# Shaping a helical minibinder against a Terapinvirus tail terminator

The binder covers a mostly helical surface of the Terapinvirus tail terminator, where a hydrophobic patch is bordered by lysines, an arginine and a few acidic residues. The target chain shown may be just one domain of the protein.

Target sequence: MTEAVVDIEFPMELSNELLDSILVTAFDGDVGGSNYWLAGAEVSIDRKDTGGPYSYTRWVAVDIKYTDSGSEEPEDEDDELHEFRLDAEAIARGLRTVIKRKREDGKPSDRAKHVLEALVTNDGGMIDADDADLIVQYAVFGKAVFG

Starting binder, 94 residues: SIGERLDKILEKVNKSDGFSEQIIKLKEVLYMALYKLGIKSKKKKKNENSEDQEDILEVLYEYLTDKIKEKVKNKDKAEELIEVVKEEFEEILQ

All structures here are computed, and each outcome is a prediction of how binding changes, with no measurement behind it.

Binder helices 2 and 3 make most of the starting interface. They cover target Ile99, Ala112, Leu116, Leu119 and Val120, while acidic residues on helix 3 pair with target Lys100, Lys102 and Lys113. Every edit is to the binder, and each variant is built on the running best and compared with it.

## The rim and the end of helix 2

The first variant, p.Lys44Glu/p.Asp55Glu/p.Glu87Lys/p.Leu93Ile, is about level with the start by the score and is not kept. In the loop after helix 2, Lys44 rests against target Asp7, whereas Glu44 only grazes target Val6. On helix 3, Glu55 still lies against target Lys100 and Lys102 but lacks the aspartate's salt bridge to Lys102. The two helix 4 positions have no lasting target contact. Either the lost contacts matter little or the edits offset one another.

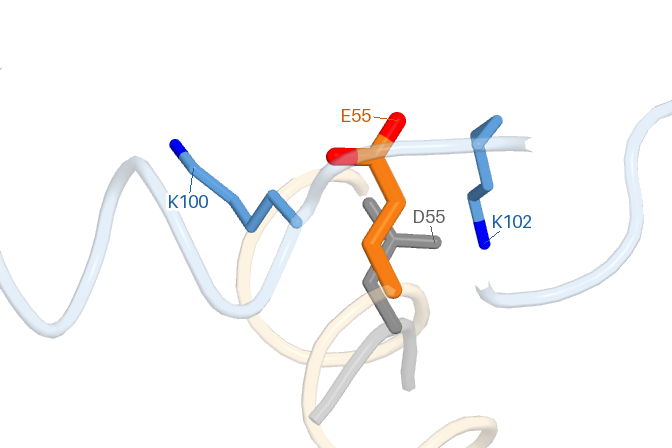
Binder p.Asp55Glu beside target Lys100 and Lys102, with the old side chain gray, the new one orange and target residues blue. Throughout, dashed lines are the polar contacts of just the one model drawn; the text goes by what most predictions agree on, which may be fewer bonds.

With p.Leu37Glu/p.Lys40Arg, the design is far inferior by the score, and no reliable complex is predicted. Leu37, at the end of helix 2, normally sits on target Leu116, Leu119 and Val120 and hydrogen bonds through its backbone to target Arg96. Loop residue Lys40 touches target Asp7. Arginine preserves that positive charge, so the likelier culprit is a carboxylate pushed into a hydrophobic site, where shedding its water is costly.

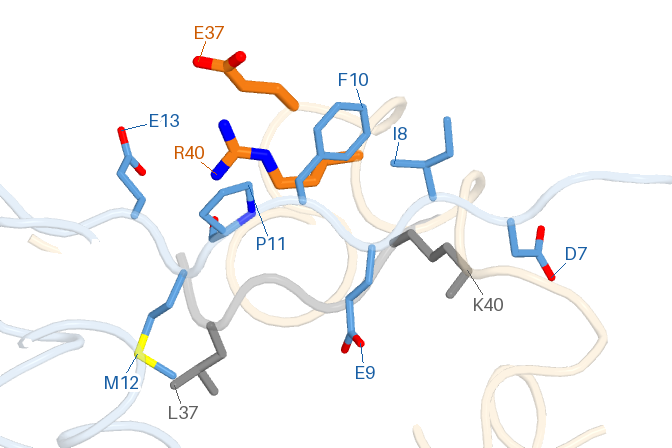
The p.Leu37Glu/p.Lys40Arg variant laid onto the earlier pose, with target residues Asp7 through Glu13.

Next, p.Ile2Thr/p.Asp55Glu is superior by the score and becomes the running best. On helix 1, Ile2's hydrophobic contact with target Val120 gives way to a hydrogen bond from Thr2 to that residue's backbone. Glu55 keeps only target Lys100, and binder Lys44 loses target Asp7. Since Glu55 also appears in the level first variant, Thr2 is a tempting explanation, but neither edit is tested alone.

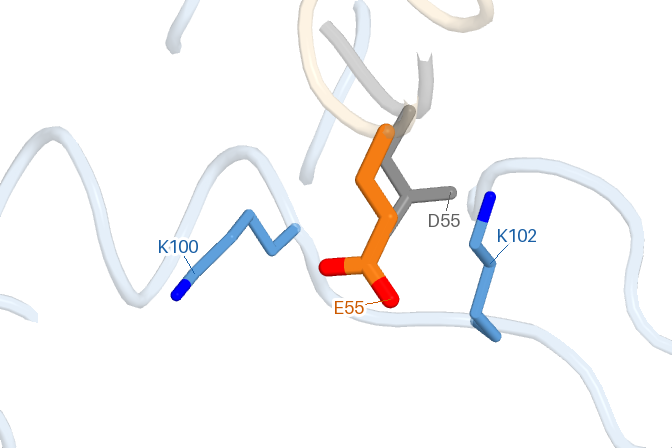
Binder p.Asp55Glu with target Lys100 and Lys102.

## The charged ends of helix 3

The pair p.Asp52Glu/p.Lys67Asn proves inferior by the score. At the start of helix 3, the longer Glu52 still touches target Lys100 but moves its salt bridge from there to target Arg96. At the far end, Lys67 pairs with target Glu117, while the short, neutral Asn67 makes no stable contact. One ion pair is exchanged and the other removed, which makes position 67 the stronger suspect.

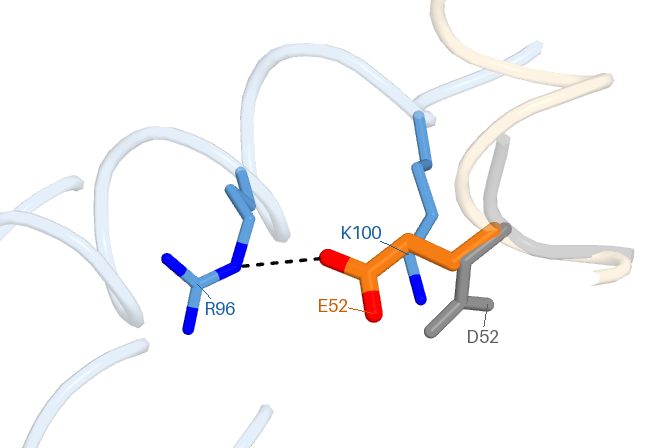
Binder p.Asp52Glu with target Arg96 and Lys100.

The score hardly moves for p.Tyr35Glu/p.Asp66Glu, so neither edit is carried forward. On helix 2, Tyr35 only brushes target Glu13, and Glu35 puts a like charge beside it. On helix 3, Glu66 preserves the aspartate's salt bridge to target Lys113 and also lies against that side chain. Either acid seems able to serve at position 66, though a small gain there could mask repulsion at 35.

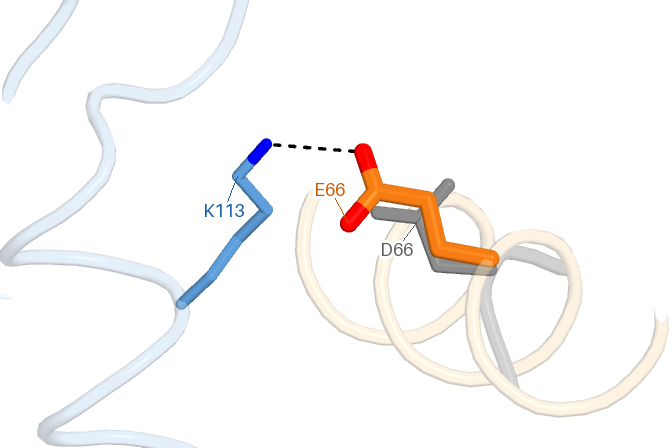
Binder p.Asp66Glu with target Lys113.

By the score, p.Gly38Ala/p.Lys67Tyr is inferior to the running best. Position 38, just past helix 2, skims target Phe10, Pro11 and Met12 as either glycine or alanine. Tyr67 gives up the salt bridge to target Glu117 and finds nothing in its place. Two setbacks now share that loss, suggesting the charge is useful, although alanine may also restrict a turn that glycine makes easily.

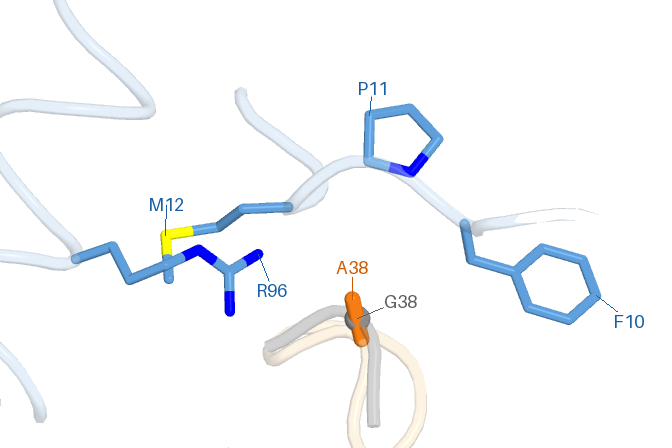
Binder p.Gly38Ala with target Phe10, Pro11, Met12 and Arg96.

## The hydrophobic centre

Combining p.Leu37Phe/p.Val59Ile gives a far inferior design by the score, with no dependable binding arrangement. Leu37 covers target Leu116, Leu119 and Val120, and Val59, midway along helix 3, nestles among target Ile99, Pro108, Ala112, Lys113 and Leu116. Both replacements are hydrophobic but larger. The inference is that at least one of these sites has little spare room, so shape matters as well as polarity.

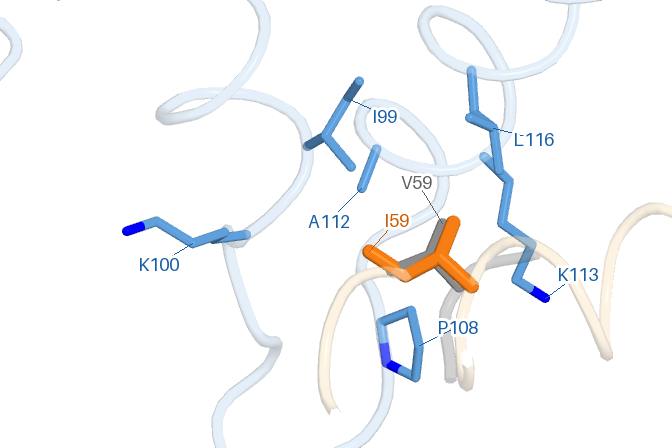
Binder p.Val59Ile with target Ile99, Lys100, Pro108, Ala112, Lys113 and Leu116.

The variant p.Ala33Leu/p.Leu60Lys is far inferior by the score too, and the model cannot place it with confidence. In the running best, Ala33 on helix 2 touches target Val120, and Leu60 on helix 3 rests on target Leu116. Lysine brings a charge to that nonpolar contact, a plausible cause of the drop, but the contribution of Leu33 cannot be separated out.

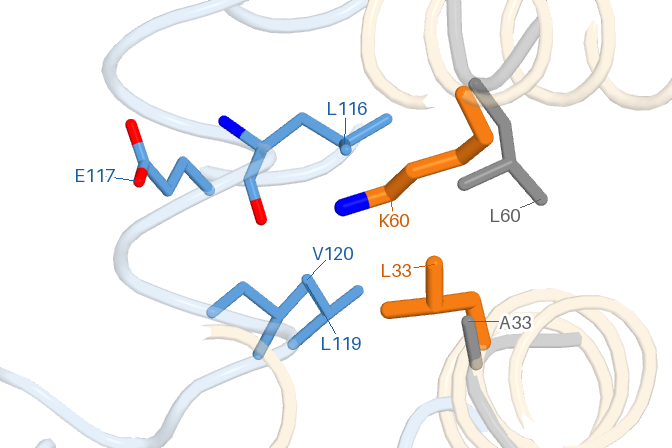
The p.Ala33Leu/p.Leu60Lys variant laid onto the earlier pose, with target Leu116, Glu117, Leu119 and Val120.

On its own, p.Ala33Met is superior by the score and joins the running best. Met33 meets the same target Val120 as alanine, and its long, flexible side chain presumably covers it more fully. The gain comes even though binder Thr2 loses its hydrogen bond to the Val120 backbone. Position 33 can therefore take a larger residue, which strengthens the suspicion against Lys60 in the previous variant.

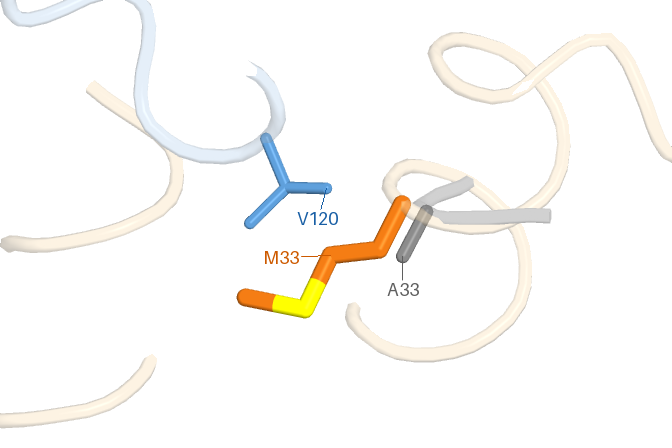
Binder p.Ala33Met with target Val120.

## The middle of helix 3

For p.Glu58Trp/p.Glu62Lys, the result is far inferior by the score. Both glutamates lie against target Pro108, with Glu58 bridging to target Lys102 and Glu62 to target Lys113. Trp58 spreads across the target's Gly106, Lys107 and Pro108, Lys62 retains only Pro108, and binder Ile56 picks up target Lys100. The added contact apparently cannot make up for removing two salt bridges and bringing a positive charge to a lysine-rich surface.

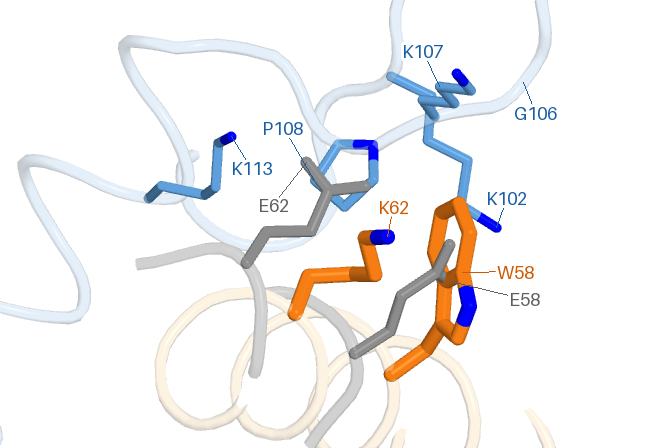
Binder p.Glu58Trp/p.Glu62Lys with target Lys102, Gly106, Lys107, Pro108 and Lys113.

The score rates p.Glu55Gln/p.Val59Tyr far inferior, and the predicted docking becomes uncertain. Glutamine removes the charge next to target Lys100 while keeping roughly the same shape. Tyrosine is much the bigger change, putting an aromatic ring where valine fits between target Ile99, Ala112, Leu116 and their neighbours. Crowding at position 59 would account for both this result and the isoleucine variant, though each carries a second edit.

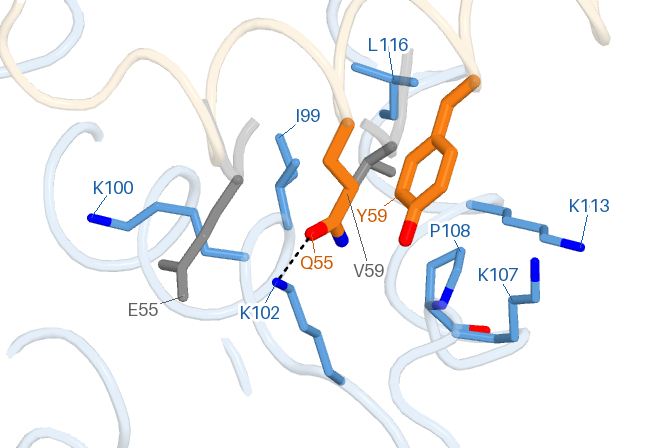
Binder p.Glu55Gln/p.Val59Tyr with target residues including Ile99, Lys100, Pro108, Lys113 and Leu116.

The single edit p.Glu62Ser leaves the score essentially unchanged, and glutamate stays. Serine gives up the contact with target Pro108 and replaces the salt bridge to target Lys113 with a hydrogen bond. A negative charge is thus dispensable here, perhaps because binder Asp66 also pairs with Lys113. The earlier drop with Trp58 and Lys62 probably reflects the charge reversal or the edit at 58.

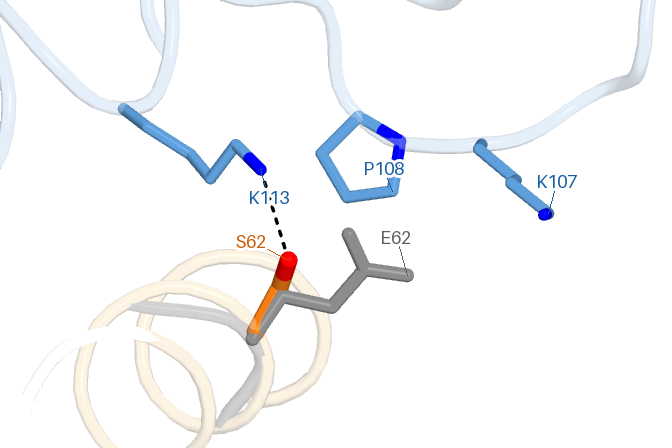
Binder p.Glu62Ser with target Lys107, Pro108 and Lys113.

## Helix 1, the long loop and the flanks of helix 3

On helix 1, p.Asp7Asn/p.Glu11Lys comes out inferior by the score. Neither binder position holds a contact with the target before or after, so the contacts do not explain the result. The edits do make the binder more positive, which might suit this basic site poorly or disturb the binder's own fold.

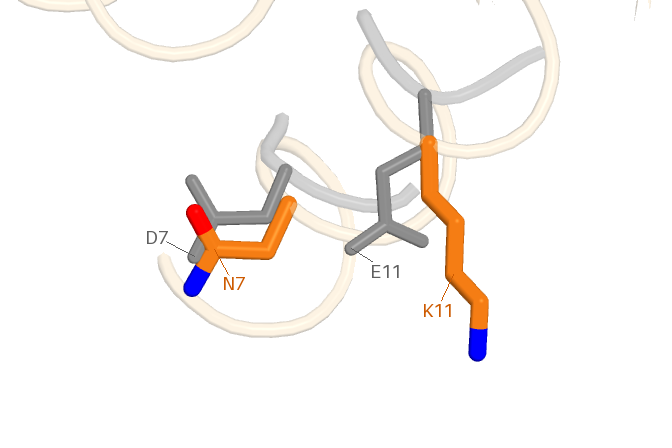
Binder p.Asp7Asn/p.Glu11Lys, with no target residue near enough to be drawn.

Far inferior by the score is the verdict on p.Ile56Gln/p.Asp66Pro, which yields no trustworthy complex. Ile56 ordinarily leans on target Arg96, and Asp66 forms a salt bridge with target Lys113. Glutamine makes the first contact more polar. Proline removes the acid and, lacking a backbone NH, tends to break a helix. Distorting helix 3 could displace many contacts at once, though either edit may be responsible.

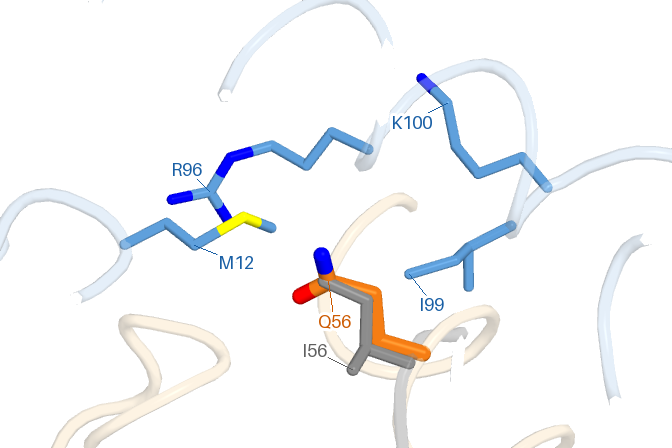
Binder p.Ile56Gln with target Met12, Arg96, Ile99 and Lys100.

In the loop before helix 3, p.Asn49Glu ties with the running best by the score and is set aside. Asn49 hydrogen bonds to target Glu9 in the starting design but has no persistent contact by this stage. Glu49 comes close to that same acid without an evident penalty, possibly because water and loop movement soften the repulsion.

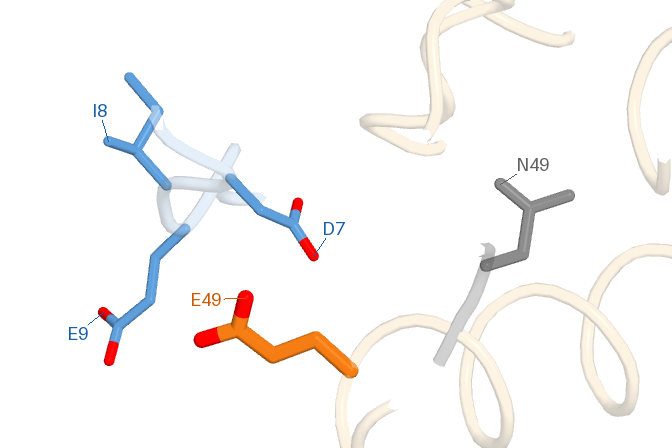
Binder p.Asn49Glu near target Asp7, Ile8 and Glu9, with the old binder laid onto the new pose.

Taken together, p.Tyr35Phe/p.Asp52Ala/p.Leu60Met/p.Glu62Met are inferior by the score. Phe35 and Met60 keep their contacts with target Glu13 and Leu116, respectively. Ala52 loses the salt bridges to target Arg96 and Lys100, and Met62 touches target Pro108 and Lys113 without an ion pair. Elsewhere, binder Ile56 gains target Lys100, but binder Lys67 parts from target Glu117. With serine tolerated at 62, the losses at 52 and 67 look the more likely causes.

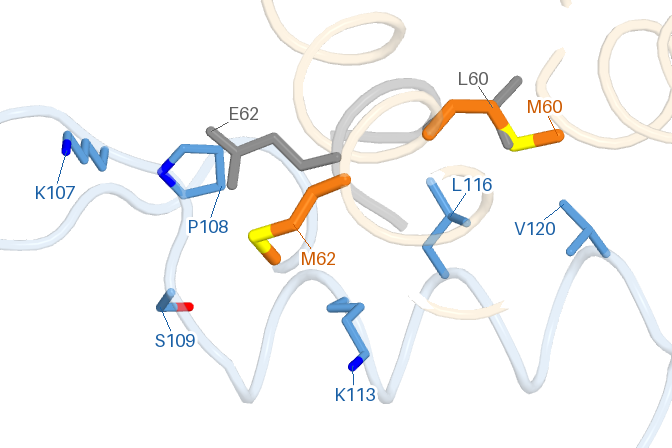
Binder p.Leu60Met/p.Glu62Met with target residues including Pro108, Lys113, Leu116 and Val120.

## Helix 2 and the adjoining loop

The variant p.Tyr35Lys/p.Lys36Ile/p.Ile39Tyr/p.Asn47Ser is superior by the score, and all four edits enter the running best. Lys35 lies against target Glu13 as tyrosine does, now with a complementary charge, though no salt bridge is seen. Ile36 keeps the backbone-to-backbone hydrogen bond with Glu13 and extends the contact from target Val120 to Leu119. Loop positions 39 and 47 remain without firm target contacts, and binder Thr2 regains its bond to the Val120 backbone. Fuller hydrophobic coverage and better charge matching are both plausible, but no edit is isolated.

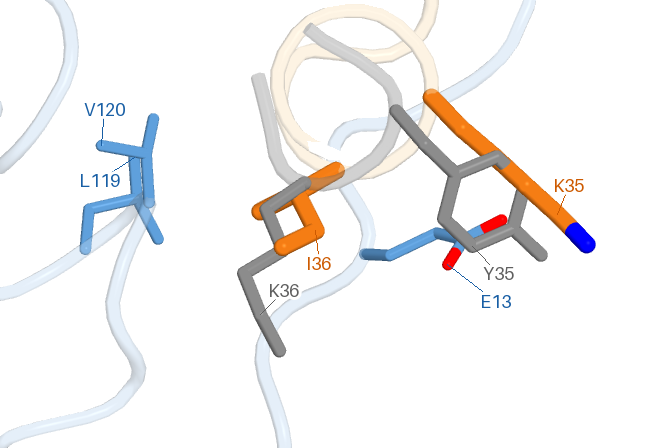
Binder p.Tyr35Lys/p.Lys36Ile with target Glu13, Leu119 and Val120.

Tried on this new background, p.Asn49Glu again makes no clear difference by the score and is not kept. Neither asparagine nor glutamate engages the target consistently, in keeping with a loop position that contributes little.

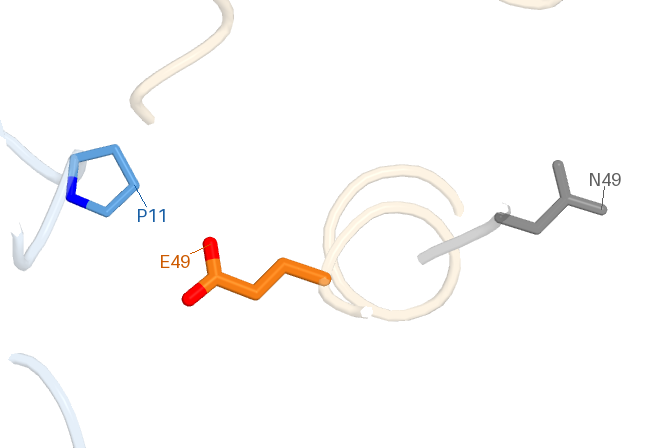
Binder p.Asn49Glu with target Pro11, the old binder laid onto the new pose.

## What the target wants from a binder

The best design overall carries p.Ile2Thr/p.Ala33Met/p.Tyr35Lys/p.Lys36Ile/p.Ile39Tyr/p.Asn47Ser/p.Asp55Glu. It is far superior to the start by the score, and its interface is predicted with confidence.

Final binder: STGERLDKILEKVNKSDGFSEQIIKLKEVLYMMLKILGYKSKKKKKSENSEDQEEILEVLYEYLTDKIKEKVKNKDKAEELIEVVKEEFEEILQ

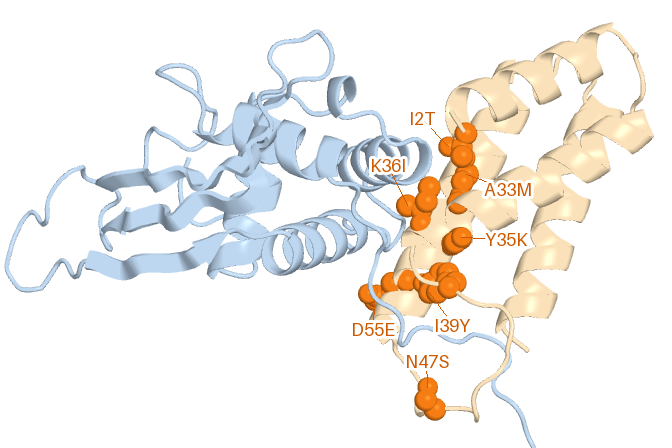
The whole final complex, with the target pale blue, the binder pale orange and side chains that differ from the start as orange spheres.

The predictions favor a close-fitting hydrophobic centre. Binder Met33, Ile36, Leu37, Leu60 and Tyr63 cover target Leu116, Leu119 and Val120, while binder Ile56 and Val59 cover target Ile99 and its surroundings. Methionine at 33 is the only gain shown by a single edit. Positions 37 and 59 appear best left as leucine and valine.

Around that centre, the predictions favor complementary charges: binder acids at 52, 58 and 66 facing target Lys100, Lys102 and Lys113, and binder Lys67 facing target Glu117. Position 62 can be glutamate or serine, and 49 asparagine or glutamate. The backbone hydrogen bond from binder 36 to target Glu13 and the one from binder Thr2 to target Val120 complete the edge.

The changes to avoid, judging from variants with more than one edit, are charge at 37 or 60, extra bulk at 37 or 59, proline within helix 3, and stripping the acids from, or adding positive charge to, the face that meets the target's lysines.